The target is a nucleotidyltransferase family protein from Pseudomonadota.

Target sequence: MSSGCGHGRSLVRLLHADPVRWQALQAVRSLQLEDGWIGAGFVRDAVWDHLHGQVVSLPFGDVDVVWFDHEHPGRAADRIHESMLTALMPQLRWSVKNQARMHRRNGDAAYLSVADAIARWPETATAVAVRLDAGGRVEIMAPWGLDDLFDLRLRPTPAFSGDKHPIYRQRVAAKAWLQRYPGLHVE

Starting minibinder sequence: SEEEADNAALQAMTDEEIEAALRERLKRLAAEFPDNPSLAPENLDENVARGKARFKKVVRAGGKDEPI

Backbone model:
């Protein structure tokens, strides 16, 4: 079984078939953010909802937008981008976070890019992001691949397997993923 | 702390500064994407007002970033 060939296409198909998520991708693309992506629960929940036969009109929780700009590291730029996205789609709970400033709060060394930051997110299934490229095609960023996501495997990234593991456990409990997605295999 | 300095900078922004930043960005975006109906000129004042209200709500809460 070739996970790289099938899972990427399946994700693209899911995003094309979801008008709200497709509009969100277009909205973020219109801001032309440096190294800008939508990730985490936006992608993960789309796949897990689909695999559990759930029909949802709006993304559950925050729509997590990430970008990387050393020149504007303060939160004011993030707040302005959130306000722009809210003007575009007021029904979504937008979260914009410049990854150039997030390393201190995450207890990490300074990140080199969004890809670097995402690789250190709590769960492999959460460490995924998507965007539209210049041609309007879906681009996928998944430092740990898409296998855990599509196989319903809930496990920490390496960064959360040591000192940060309690944060992973707290997130699993607080998010109540097993109640919404009983097919998950927790590790 | 850097978080305290960042919060102070957000609190120091006047309504006029917030509105001007939003208005400038929304106008540029509307010009770049003229087919987006949410950015239509008749929506500009409402979009600015909504953005300002959200900006001030986040500042009042003293918002903390989560790991993601």
């Amino acid at each position: 079984m070739s996970s790289g060939c099938g899972h990427g296409r399946s994700l693209v198909r899911l995003l094309h078939a979801d008008p709200v998520r497709w509009q969100a991708l277009q909205a973020v693309r219109s801001l032309q953010l440096e190294d800008g992506w939508i990730g985490a629960g936006f992608v993960r929940d789309a796949v897990w909802d689909h695999l559990h036969g759930q029909v949802v009109s709006l993304p559950f929780g925050d729509v997590d937008v990430v970008w990387f700009d050393h020149e504007h590291p303060g939160r004011a730029a993030d707040r302005i981008h959130e306000s722009m996205l809210t003007a575009l789609m007021p029904q979504l709970r937008w979260s914009v976070k410049n990854q150039a400033r997030m390393h201190r709060r995450n207890g990490d060394a300074a990140y080199l890019s969004v890809a670097d930051a995402i690789a250190r997110w709590p769960e492999t299934a959460t460490a995924v992001a998507v965007r539209l490229d210049a041609g309007g095609r879906v681009e996928i960023m998944a430092p740990w691949g898409l296998d855990d996501l599509f196989d319903l495997r809930l496990r920490p990234t390496p960064a959360f397997s040591g000192d940060k593991h309690p944060i992973y456990r707290q997130r699993v409990a607080a998010k109540a993923w097993l109640q919404r997605y009983p097919g998950l295999h927790v590790e | 702390s850097e978080e305290e300095a960042d919060n102070a900078a957000l609190q120091a922004m006047t309504d006029e500064e917030i509105e001007a930043a939003l208005r400038e960005r929304l106008k540029r975006l509307a010009a770049e994407f003229p087919d987006n109906p949410s950015l239509a000129p008749e929506n500009l004042d409402e979009n600015v007002a909504r953005g300002k209200a959200r900006f001030k709500k986040v500042v009042r809460a003293g918002g903390k970033d989560e790991p993601i």

All structures and outcomes here are predicted rather than measured, so real binding may differ.

## Round 1: D6T

Binder D6, in helix 1, rests against target G74 and R75, forming a salt bridge with R75 and a hydrogen bond to its backbone. What does D6T do?

Predicted affinity decreases, and the starting design remains the parent, the best design so far. The variant cannot be placed reliably, but a short, neutral threonine probably cannot replace aspartate's hold on the arginine.

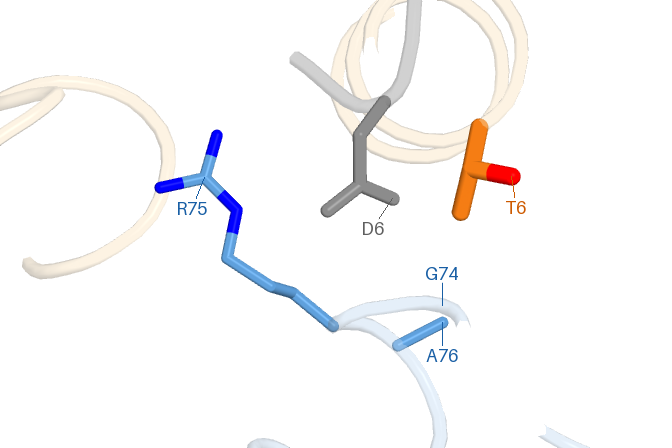
D6T is overlaid on the parent's pose, with the old side chain gray, the new one orange and target G74, R75 and A76 blue. Each close-up shows one of several predicted models, with close polar atoms joined by dashes; only those that persist from model to model count as bonds in the text.

## Round 2: D6P

What if D6P replaces the same aspartate, beside target G74 and R75, with proline?

Computed binding goes down, and D6 stays. Again there is no trustworthy pose. Proline lacks the negative charge and may also distort the helix.

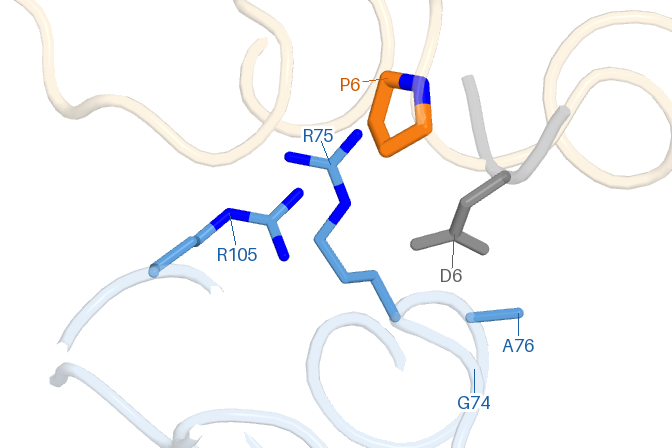
D6P is overlaid on the parent's pose near target G74, R75, A76 and R105.

## Round 3: D65R

Binder loop residue D65 lies against target K97 and R105 and forms salt bridges with R101 and R105. What follows when D65R reverses its charge?

Predicted affinity decreases, so the change is dropped. The arginine pairs with target D62 and E82, touches S95 and hydrogen-bonds to the W94 backbone, but sits near positive K97. Binder E66 also loses its backbone hydrogen bond to that lysine. The new pairings apparently do not repay the losses and the repulsion.

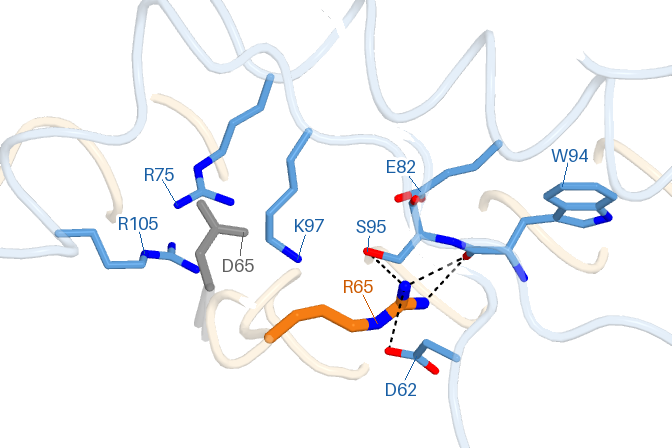
D65R is shown among target D62, E82, W94, K97 and R105.

## Round 4: R25A

In helix 2, binder R25 leans on target I80 and M84. How does trimming it with R25A play out?

Computed binding goes up, and this variant becomes the parent. Alanine keeps the contact with target M84, though binder G63 loses a backbone hydrogen bond to target R75. This nonpolar patch likely suits a small, uncharged group better than a long, charged one.

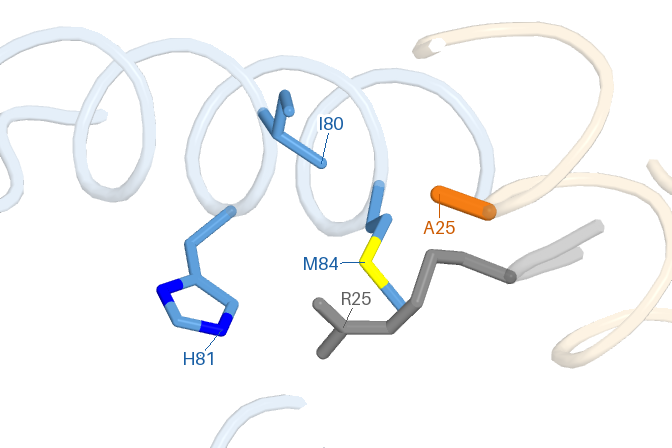
R25A is shown beside target I80, H81 and M84.

## Round 5: E3D

Binder E3, in helix 1, touches target R75 and forms salt bridges with R75 and R105. Does shortening it by one carbon, E3D, matter?

It does: predicted affinity decreases, and E3 is kept. Aspartate retains the same contacts, while binder L22 meets target S83 and binder R50 shifts from target T86 to A87 and P90. These contacts do not explain the decline.

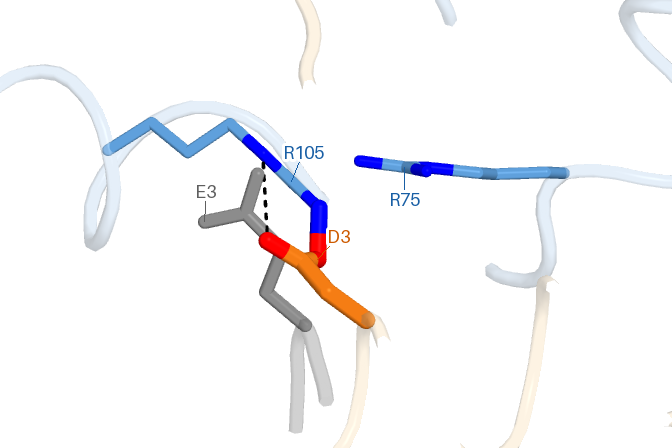
E3D is shown with target R75 and R105.

## Round 6: K64E

Binder loop residue K64 only grazes target R105. What comes of the charge reversal K64E?

Computed binding stays about level, and the parent stands. Glutamate merely brushes target K97 and R105, presumably too loosely for the opposite charges to count.

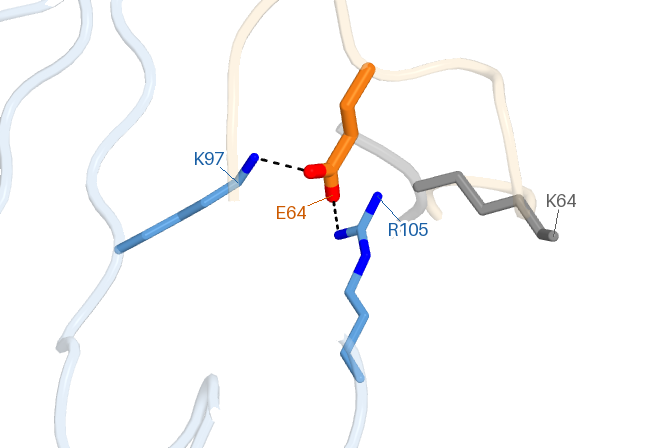
K64E is shown near target K97 and R105, with the parent overlaid on the new pose.

## Round 7: L29T

Binder L29, in helix 2, nestles against target M84 and L88. Where does L29T take the design?

Computed binding goes down, so leucine stays. Threonine touches target S30 in place of those two residues. Being shorter and more polar, it probably leaves their hydrophobic surface poorly covered.

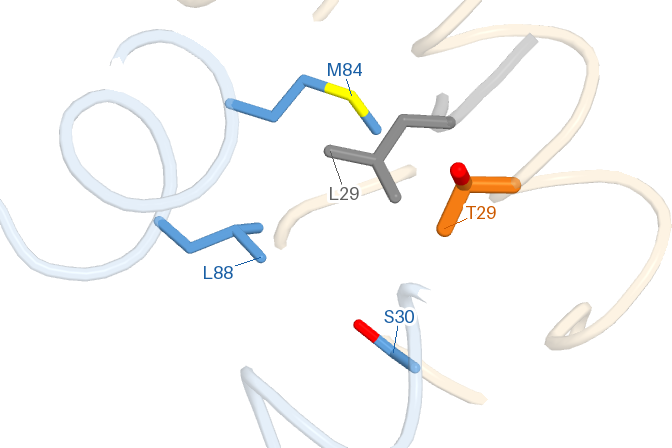
L29T is shown with target S30, M84 and L88.

## Round 8: F33Y

Binder F33, in the loop after helix 2, rests on target S30. What does adding a hydroxyl through F33Y do?

Predicted affinity is essentially unchanged, and the change is not kept. Tyrosine holds the contact, hydrogen-bonds to target S30 and reaches L88. The new bond may only offset those the hydroxyl would make with water.

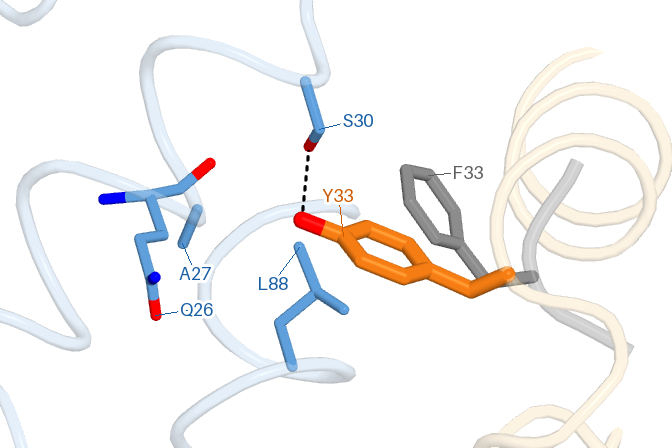
F33Y is shown near target Q26, A27, S30 and L88.

## Round 9: E32K

Binder E32, in helix 2, makes only glancing contact with target S30. How does E32K fare?

Predicted affinity increases, and K32 joins A25 in the parent. Lysine hydrogen-bonds to target Q32 and the backbone of S30. A likely reason is that its amine can donate hydrogen bonds, whereas a carboxylate only accepts them.

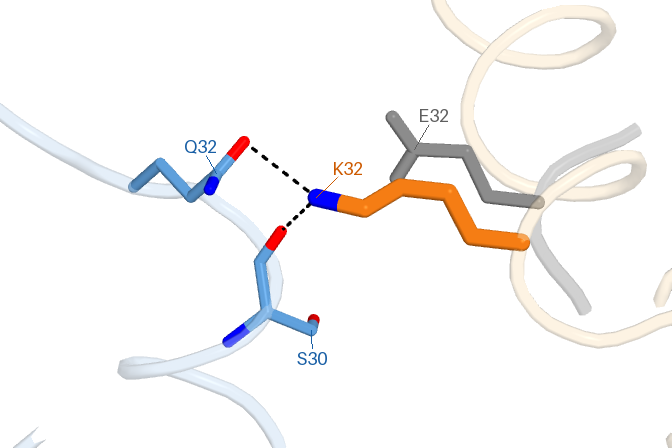
E32K is shown beside target S30 and Q32.

## Round 10: A25F

Binder A25 sits against target M84. What happens when A25F puts an aromatic ring there?

Computed binding goes down sharply, and alanine remains. No dependable pose emerges. Since alanine outperforms both arginine and phenylalanine, limited room seems to matter more here than hydrophobicity alone.

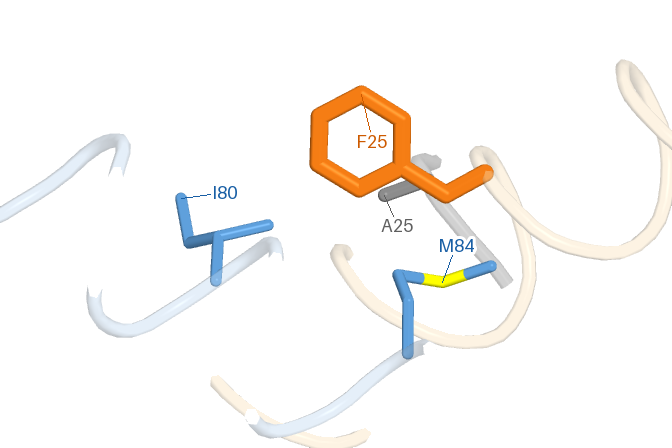
A25F is shown with target I80 and M84.

## Round 11: D6F

In the current parent, binder D6 still touches target R75 and forms a salt bridge with it. What should we expect of D6F?

Predicted affinity decreases greatly, and the change is discarded. The pose is too uncertain to read. Threonine, proline and phenylalanine differ widely in shape but all lack the charge, which suggests that the carboxylate is what matters.

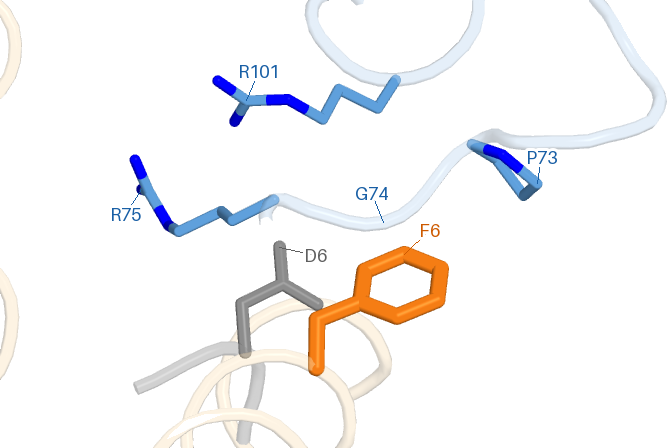
D6F is overlaid on the parent's pose near target P73, G74, R75 and R101.

## Round 12: F33N

Binder F33 still lies on target S30. What if F33N exchanges its ring for a small amide?

Computed binding goes up, giving a new parent. Asparagine keeps the contact and hydrogen-bonds to the backbone of target S30, perhaps a better-placed bond than tyrosine's. Distant shifts complicate that reading: among others, binder D6 regains its bond to the target R75 backbone, while binder R54 loses its salt bridge with target E82.

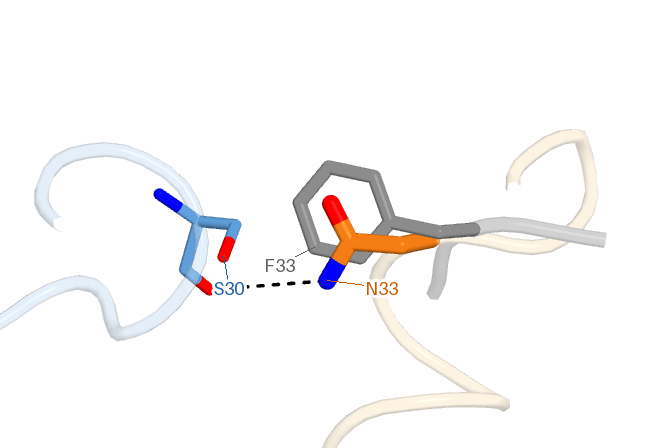
F33N is shown at target S30, with the parent overlaid on the new pose.

## Round 13: V58E

Binder V58, in helix 3, presses against target R79. What does V58E bring?

Predicted affinity decreases, and valine is retained. The glutamate ends up near negative target E82, and binder D65 loses contacts with target R75, K97 and R101. Repulsion and lost packing are plausible causes: a nearby arginine does not guarantee a salt bridge.

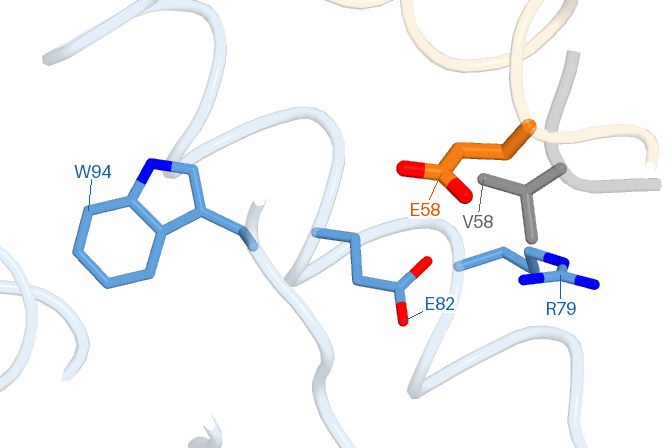
V58E is shown among target R79, E82 and W94.

## Round 14: N33A

Binder N33 touches target S30 and hydrogen-bonds to its backbone. How does N33A compare?

Computed binding goes down, so N33 stays. Alanine makes no lasting contact with the target, although binder K32 picks up a hydrogen bond to target Q32. Asparagine's advantage therefore seems to come from its amide, beyond simply being smaller than a ring.

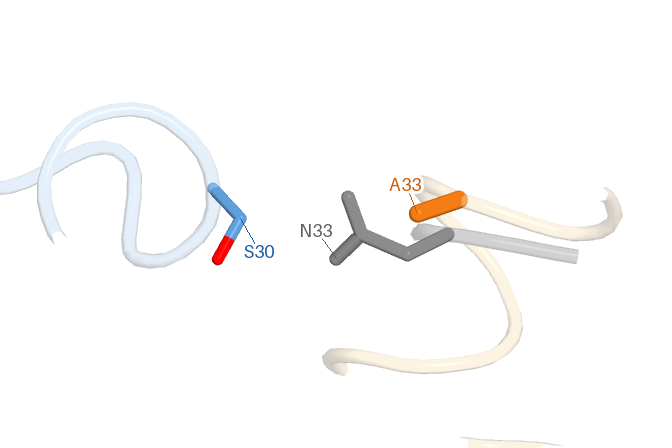
N33A is shown beside target S30.

## Round 15: F55T

Binder F55, in helix 3, lies across target R79 and I80. What is the effect of F55T?

Predicted affinity decreases steeply, and the parent keeps F55. Threonine hydrogen-bonds to target S83 but gives up the ring's contacts, and binder D65 parts from target M102. A polar bond probably cannot replace so much buried surface.

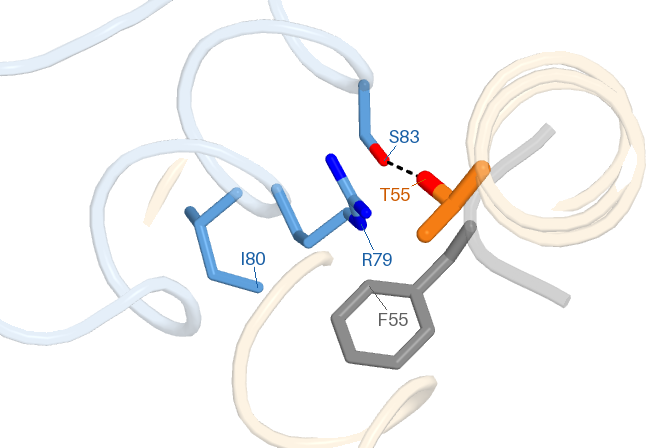
F55T is shown with target R79, I80 and S83.

## Round 16: I68V

At the binder's C-terminus, I68 tucks against target A40, W121 and P122, and its backbone hydrogen-bonds to K97. Does removing a carbon with I68V register?

Computed binding hardly moves, and I68 is kept. Valine loses the hydrogen bond but preserves the nonpolar contacts, which appear to be enough.

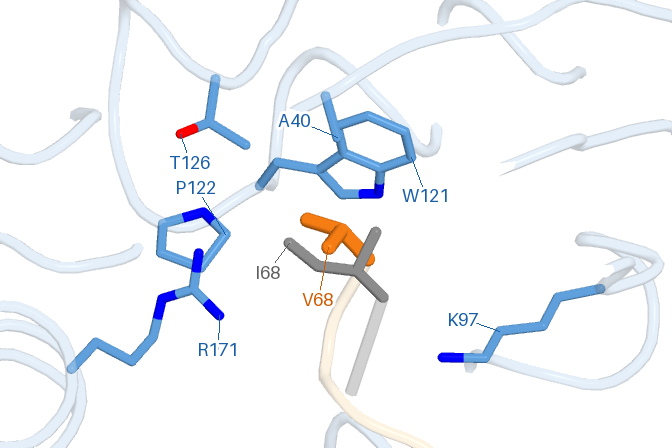
I68V is shown near target A40, K97, W121 and P122.

## Round 17: E46R

Binder E46, in helix 3, has no consistent contact with the target. What does E46R do?

Predicted affinity increases, and the change is carried forward. Arginine only skims target A87, while binder R54 comes near the like charge of target R93. These contacts do not account for the gain.

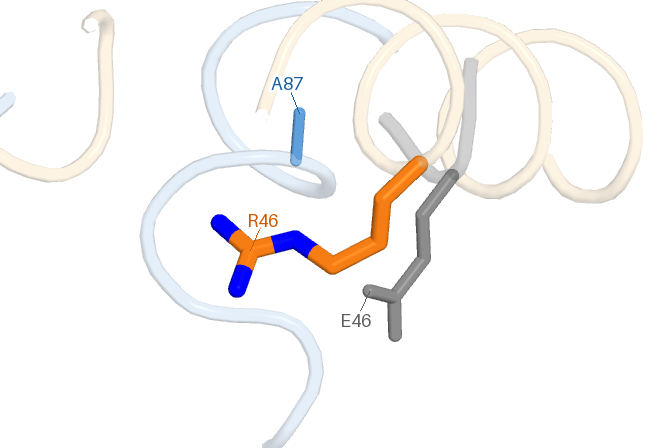
E46R is shown beside target A87.

## What the predictions favor

The best design overall carries R25A, E32K, F33N and E46R. Its predicted affinity is far higher than the starting design's, and its interface is modelled with confidence.

Final sequence: SEEEADNAALQAMTDEEIEAALREALKRLAAKNPDNPSLAPENLDRNVARGKARFKKVVRAGGKDEPI

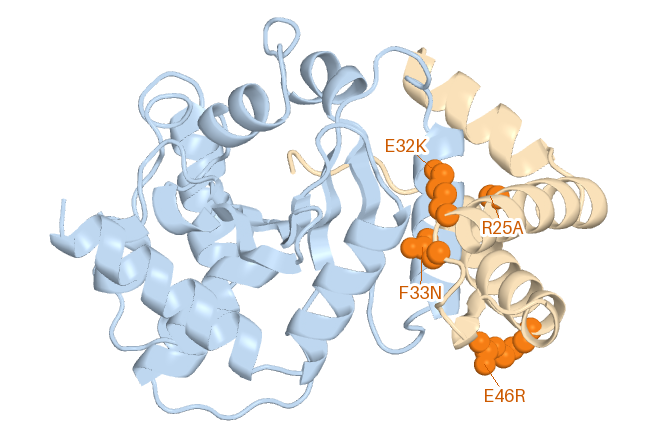
The final complex is shown with the target pale blue, the binder pale orange and side chains that differ from the start as orange spheres.

The predictions favor acidic side chains facing target R75, R101 and R105: aspartate at binder positions 6 and 65, and glutamate at 3. Along the target helix from R79 to L88, they favor nonpolar packing from binder F55, L29 and V58, with a small alanine at 25. Near target S30 and Q32, they prefer hydrogen-bond donors, lysine at binder position 32 and asparagine at 33. Arginine at binder position 46 also helps for unclear reasons, while 64 tolerates either charge and 68 accepts isoleucine or valine.

For computed binding, the changes to avoid in the binder are removing the acid at 6, shortening it at 3, reversing it at 65, adding bulk at 25, stripping the amide from 33, and replacing the nonpolar side chains at 29, 55 or 58 with polar or acidic ones.